Short strands and loops make up this site, where small residues and threonines lie among a tryptophan and charges of both signs. A binder has to cover that mixed surface while repaying the cost of stripping water from its polar groups. The target is an alphaproteobacterial enzyme of the isoleucine patch superfamily (carbonic anhydrase/acetyltransferase), or possibly one domain of it. Nothing here rests on measurement; every structure and outcome is computed.

Target sequence: MNEADRRSDEARRRLEFLSVEETATLGERGVLLPDPGSVLVSPHVRLEEDVVLWPNVILQASSESRIAIGRGTNLFPGTRIVSSGGAVTIGTGAEIGEEGGFTIKAGPGDTIAIGNGARLLGSGSLTLSNWVGRGAQILGSIRCQNCTLGDGGTYRESDPDERGGVLKGSGVARGIEVPQGHVIQAFGLFSEAVMRRQSYFHPKG

Starting nanobody: QVQLQESGGGLVQAGGSLRLSCAASGNIDGIDAMGWYRQAPGKEREFVAAIVDETFTYYADSVKGRFTISRDNAKNTVYLQMNSLKPEDTAVYYCASLVQGYWGQGTQVTVSS

Here is the predicted structure of the unmutated complex.
């Protein structure tokens, strides 16, 4: 073990992540990790078989929170999932973080559920509580808070009206509900935007 | 295919208790989060409680300390014990298999002052 490996494991330990070797041993449970040295995983994260952890993935769960990821789900590079007092549950065969990663953060009392075969791409985020249904999609840099996307088939379903709900575009989606077979496509124009005090988004109490 | 059926709703006076049950017909994946949501008339559906792996439970701040979610895998049933009920708890309560995407029909809970 060289000096760089020792420094990495010391930092991992102080931040409560698995060591590089412990991360690599996730492969004994059928997790696929092409580059264990680039991946950070907390000890309490539950990973089923055939989950793929691409390079630069971060899975961070405090001892009183949960991250659970079902069989065959792909977490693409740059994806960061954090649970600190909340729960993140991801089903089977989901595809998360194509085109720049995806951020999922569950704070105290938050519940984020991502259904089987869901697809999240474009460097967006989920914070607060969200339900991304089976086969649903988020396509773009969209900050989602308290959203519900209805269950349906994946993007491979030949009938688009049978697919899960879809958000497409960029911006902020707060309290949005998209039923099966439906899509909201929205883009923000800063020239038409409304300036607000920060307390509009972060109530003081 | 899974079907969820809630029971145990009804009319109760403030300060009282109710226990909701959610019976599932079919396989519920053990990794799935089972949860309760509620919706009052004219309001958005809101999270109440969730349970993962029979071990991890999560509650909305408004019900923490008063409500308890539990799960009996042998009976394929999820429960919500609701104590110290308040009029603002009045709503239709829905059981859900959050990852697989199944919802019950809902059960009405009415708390009179």
């Amino acid at each position: 073990m060289n000096e760089a490996d020792r420094r990495s494991d010391e930092a991992r330990r102080r931040l409560e992540f698995l060591s590089v070797e412990e991360t690599a041993t996730l492969g004994e449970r059928g997790v696929l990790l092409p580059d264990p040295g680039s991946v950070l995983v907390s000890p309490h994260v539950r990973l089923e078989e055939d989950v793929v952890l691409w390079p630069n993935v971060i899975l961070q769960a405090s001892s009183e929170s949960r991250i659970a990821i079902g069989r065959g789900t792909n977490l693409f590079p740059g994806t960061r999932i954090v649970s600190s007092g909340g729960a993140v549950t991801i089903g089977t065969g989901a595809e998360i973080g194509e085109e720049g990663g995806f951020t999922i953060k569950a704070g105290p009392g938050d519940t984020i559920a991502i259904g089987n075969g869901a697809r999240l791409l474009g460097s967006g985020s989920l914070t607060l509580s969200n339900w991304v249904g089976r086969g649903a999609q988020i396509l773009g840099s969209i900050r989602c808070q308290n959203c519900t996307l209805g269950d349906g088939g994946t993007y491979r379903e030949s009938d688009p009206d049978e697919r899960g709900g879809v958000l497409k575009g960029s911006g902020v989606a707060r309290g949005i509900e998209v039923p099966q077979g439906h899509v909201i496509q929205a883009f923000g124009l800063f020239s038409e935007a409304v300036m607000r005090r920060q307390s509009y988004f972060h109530p003081k109490g | 295919q899974v079907q969820l059926q809630e029971s145990g709703g009804g009319l109760v006076q403030a300060g009282g208790s109710l226990r909701l049950s959610c019976a599932a017909s079919g396989n519920i994946d053990g990794i799935d989060a089972m949860g309760w949501y509620r919706q009052a008339p004219g309001k958005e559906r809101e999270f109440v409680a969730a349970i993962v792996d029979e071990t991890f439970t999560y509650y909305a701040d408004s019900v923490k300390g008063r409500f308890t979610i539990s799960r009996d895998n042998a009976k394929n049933t999820v429960y919500l014990q609701m104590n110290s009920l308040k009029p603002e708890d009045t709503a239709v309560y829905y059981c859900a298999s959050l990852v697989q995407g199944y919802w019950g029909q809902g059960t009405q809970v009415t708390v009179s002052s």

Numbering runs sequentially along each chain, not by an antibody scheme. Replacements are always in the binder, and each variant is compared with the parent, the best design so far. At the start, binder I31 in CDR1 rests on target R46 and A68, D53 in CDR2 forms a salt bridge with target R66, and V99 in CDR3 lies against target T89 and G91.

The variant with D32S in CDR1 and G101L in CDR3 is predicted to perform worse than the parent. Binder D32 only grazes target T89, and G101 has no consistent partner. The variant finds no reliable pose, so contacts cannot show which replacement is responsible. Neither is kept.

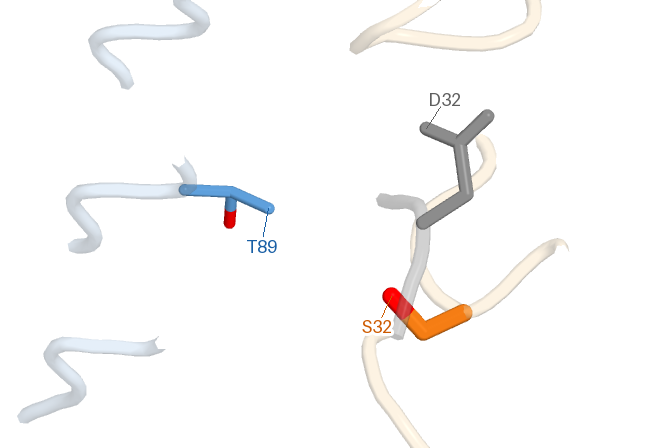
D32S near target T89, with the variant laid onto the earlier pose, the old side chain gray, the new one orange and target residues blue. Throughout, dashed lines are the polar contacts of just the one model drawn; some don't hold up in repeat predictions, and the text doesn't count them.

With V52A in CDR2, predicted binding stays put. The valine brushes target R66 and T89, while the alanine settles against R66. Elsewhere, binder I31 gains a backbone hydrogen bond to R66, but binder E44 approaches the like charge of target E177. These effects may cancel, and the parent keeps V52.

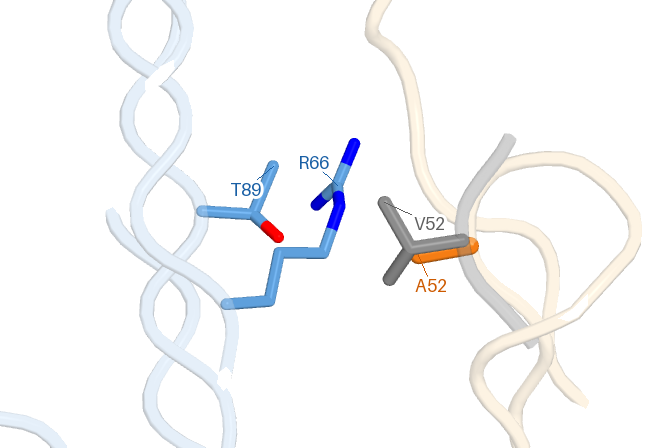
V52A beside target R66 and T89.

For V99N, the computed outcome is positive for binding. Asparagine retains valine's contact with target T89 and G91 and adds hydrogen bonds to T89 and to the backbone of T89 and I114, while its own backbone pairs with target N116. An amide can both donate and accept hydrogen bonds, which probably suits this exposed main chain better than a hydrocarbon does. The pose shifts, bringing binder D29 to target R71, A33 to target T89 and F56 to target E64. This variant becomes the parent.

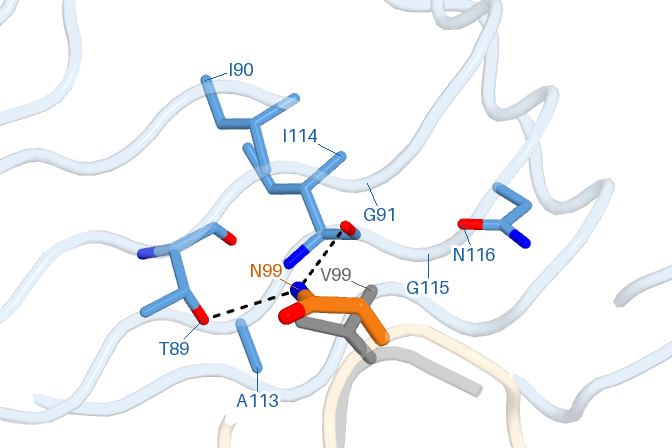
V99N with target T89, G91, I114 and N116.

The variant combining D29T, I31D and Y58W is predicted to outperform the parent. In CDR2, tryptophan spreads over target R66, A87 and T89, where tyrosine covers A87 and T111. The other changes look costly: T29 gives up the salt bridge to target R71, D31 trades isoleucine's packing for a place near the like-charged target E48, and binder D53 loses target R66. The larger ring may compensate, but the contacts do not clearly explain the gain. All three replacements carry forward.

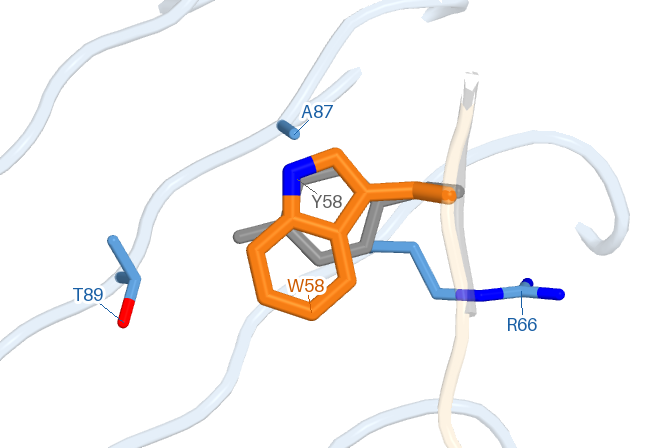
Y58W with target R66, A87 and T89, the old binder laid onto the new pose.

When D31I, W58Y and N99V restore the starting residues, predicted binding goes down. The pose shifts, I31 packs around target R46 and A68, and binder D53 recovers target R66. However, Y58 makes only glancing contact with target T111, and V99 cannot form the side-chain hydrogen bonds to target T89 and I114. This fits the earlier benefit of asparagine, without isolating it. The parent stands.

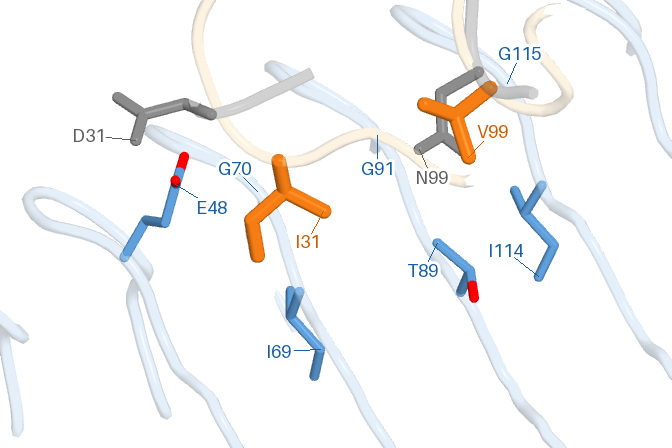
N99V and D31I with target E48, I69, T89, G91 and I114.

For G101D, the computed outcome is strongly negative, and the replacement is dropped. The glycine sits at the edge of target W131 and D151, and with aspartate no dependable pose emerges. Repulsion from D151 is possible, but the leucine variant also loses its pose, so limited room or a need for glycine's flexibility would fit both cases.

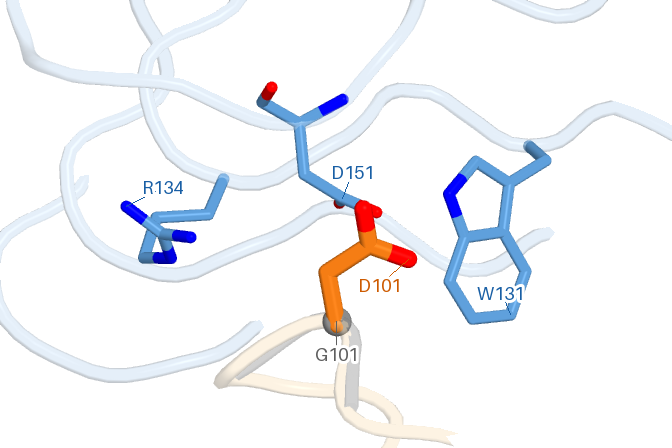
G101D near target W131, R134 and D151, the variant laid onto the earlier pose.

Against the target, the D31S variant is predicted to perform on par with the parent. Serine rests against target E48 and removes the meeting of like charges. That this brings no gain suggests the repulsion costs little in this pose. D31 stays.

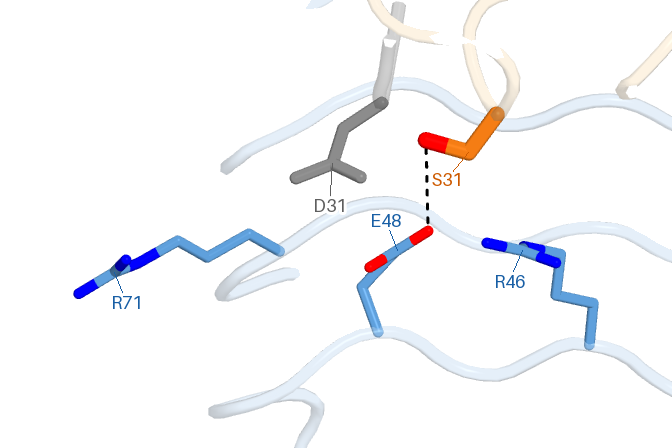
D31S with target R46, E48 and R71.

With D53N and L98I, predicted binding goes up. Binder D53, by now paired with target R46, becomes an asparagine that only skims R46 and E48. In CDR3, isoleucine lies against target W131, which leucine hardly reaches, and binder D31 and N99 gain contact with target E48 and G115, respectively. Better nonpolar contact with the indole may outweigh the lost salt bridge, though neither replacement is tested alone. Both enter the parent.

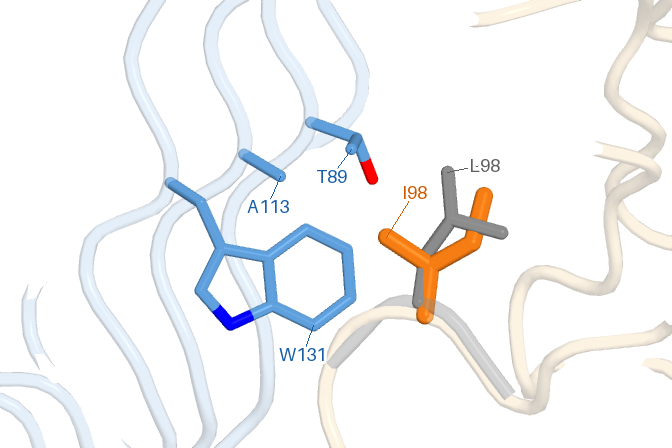
L98I with target T89, A113 and W131.

For T29D with W58S, the computed outcome is favorable. The restored D29 forms a salt bridge with target R46. Position 58 leaves target R66, A87 and T89, and its new hydroxyl hydrogen-bonds to target T111. As the pose shifts, binder F47 loses T111, while D31 moves off target E48 to bridge R46 and R66 and rest on A68. Removing the bulky ring may let CDR1 reach the arginines, although credit belongs to the pair. This variant is the new parent.

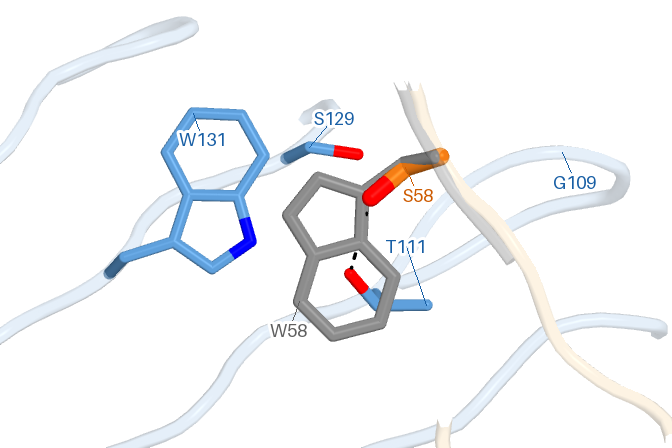
W58S with target G109, T111, S129 and W131, the old binder laid onto the new pose.

The S58N variant is predicted to do worse than the parent. Asparagine hydrogen-bonds to target S129 and the backbone of G109 and touches W131, but gives up T111. Binder F56 also loses target E64, and I98 loses target A113. The longer side chain seems to find its partners at the expense of the surrounding fit, and S58 is retained.

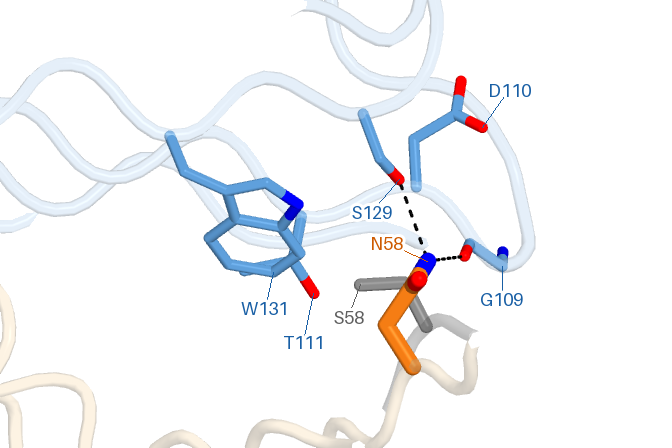
S58N with target G109, T111, S129 and W131.

With D31T and S58D, predicted binding falls sharply. T31 holds no lasting contact where aspartate bridges the target arginines, and D58 merely grazes target T111, S129 and W131. Binder D32 takes over target R66 and T89, but D29 loses target R46, I98 loses target A113, and framework W103 loses its hydrogen bond to target D151. Either replacement could contribute, and neither is kept.

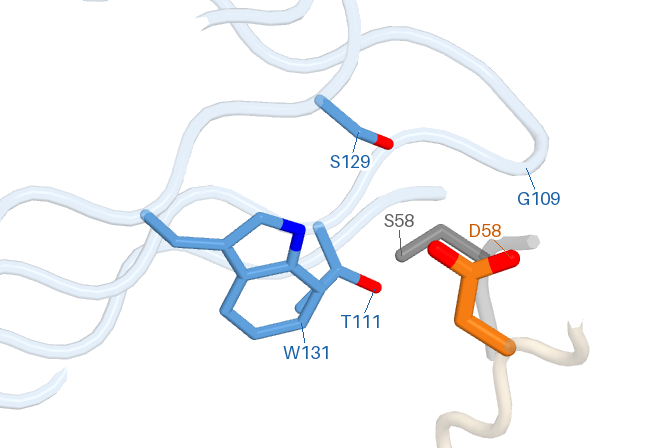
S58D with target G109, T111, S129 and W131.

For D31I alone, the computed outcome is negative. Isoleucine packs against target R46 and A68, but the salt bridges to R46 and R66 and the backbone hydrogen bond to target T89 disappear. Binder D29 loses R46 too, suggesting that D31 helps position the whole loop. The parent is unchanged.

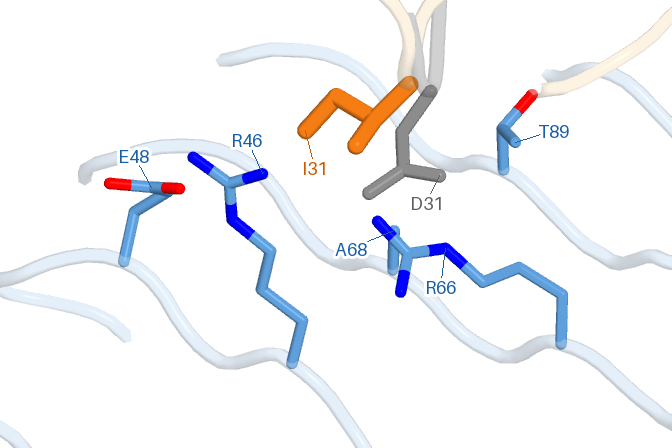
D31I with target R46, R66, A68 and T89.

The variant carrying T57V, S58M and N99H is predicted to perform far worse than the parent. V57 gains a backbone hydrogen bond to target R66, and M58 leaves target T111 for R66 and T89. H99 bonds to target T89, G91 and N116, though no longer to I114. The pose shifts, and binder D29 and D31 lose their salt bridges, which plausibly outweighs the new contacts. No single replacement can be blamed, and all are dropped.

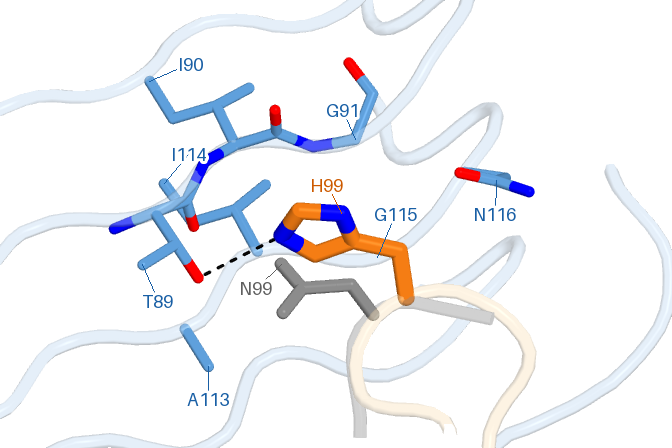
N99H with target T89, G91, I114 and N116.

With S58R, predicted binding drops steeply. Arginine reaches past target T111 to hydrogen-bond with S129 and N146 and lie on W131, while binder D29 comes near the like charge of target E48. As with asparagine, new hydrogen bonds apparently cannot make up for serine's close fit at T111 in this pose. S58 remains.

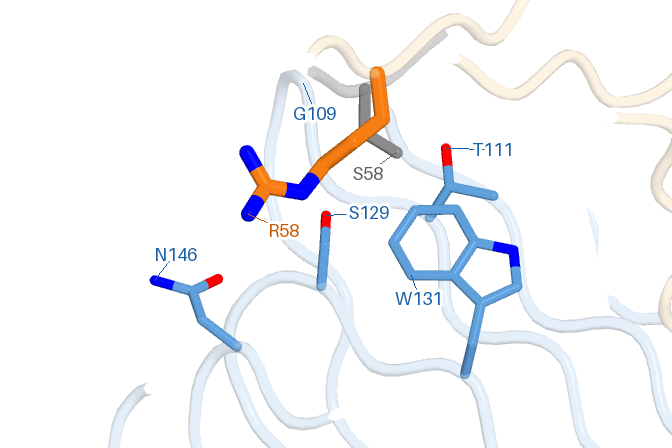
S58R with target T111, S129, W131 and N146.

For D31S on the present parent, the computed outcome is strongly negative. Serine hydrogen-bonds to target R46 and R66 but cannot balance their charge, and binder D29 again nears target E48. The same replacement is neutral in the earlier pose, where D31 has no arginine partner, so the charge seems valuable only once it is well placed. D31 is kept.

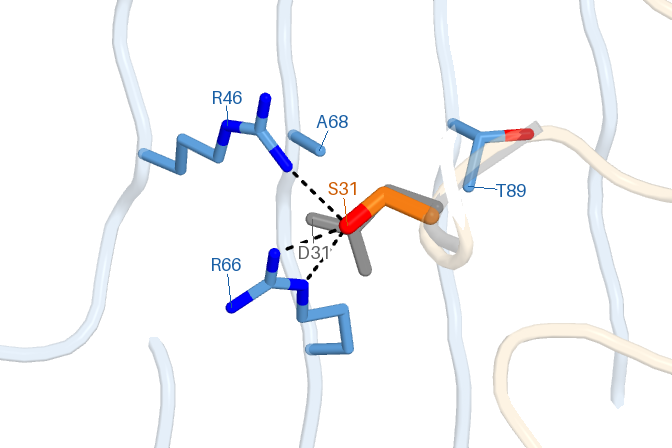
D31S with target R46, R66, A68 and T89.

The variant with D29N, F56E and S58T is predicted to fare far worse than the parent, and it has no reliable pose. It removes the charge paired with target R46, adds a methyl group beside target T111, and puts a carboxylate in place of the ring covering target E64, S65, R66, G86 and A87. Losing that ring is a plausible cause, but the effects cannot be separated.

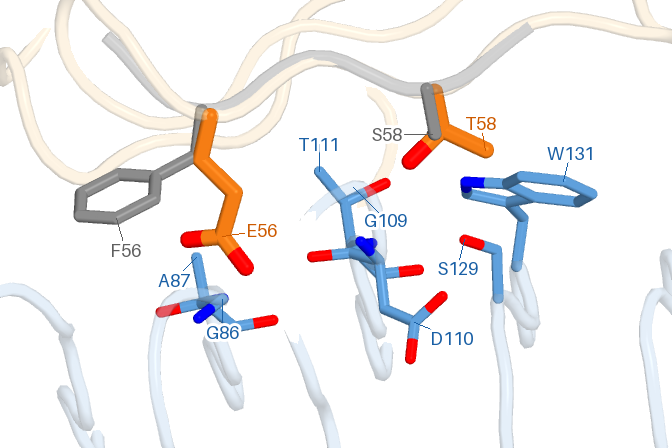
F56E and S58T with target G86, A87, T111 and W131, the variant laid onto the earlier pose.

The best design is therefore the parent formed by T29D and W58S. It differs from the start by I31D, D53N, Y58S, L98I and V99N, and is predicted to bind far better, with a confidently modelled interface.

Final nanobody: QVQLQESGGGLVQAGGSLRLSCAASGNIDGDDAMGWYRQAPGKEREFVAAIVNETFTSYADSVKGRFTISRDNAKNTVYLQMNSLKPEDTAVYYCASINQGYWGQGTQVTVSS

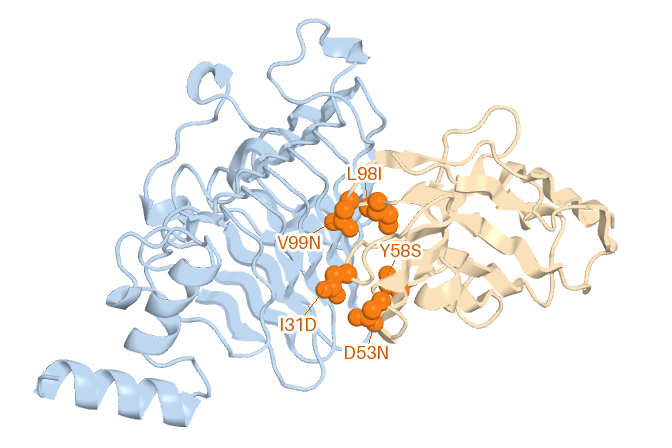
The final complex, with the target pale blue, the binder pale orange and side chains that differ from the start as orange spheres.

For this target, the predictions favor aspartate at binder position 31, placed to pair with target R46 and R66, with D29 also engaging R46. They favor a small serine at 58 against target T111, and asparagine at 99 to hydrogen-bond with the target backbone at T89 and I114. Single replacements support the choices at 31, 58 and 99.

The remaining contacts are less directly tested. Nonpolar binder residues F47, A50 and I98 cover target W131, V52 rests on target A87 and T111, and F56 spans the target loops around E64 and G86. Binder Q100 and W103 hydrogen-bond to target N116 and D151, respectively. In this pose, the predictions argue against neutral residues at 31, longer side chains at 58, and replacing G101. They also disfavor new hydrogen bonds that come at the price of pulling CDR1 away from the target arginines.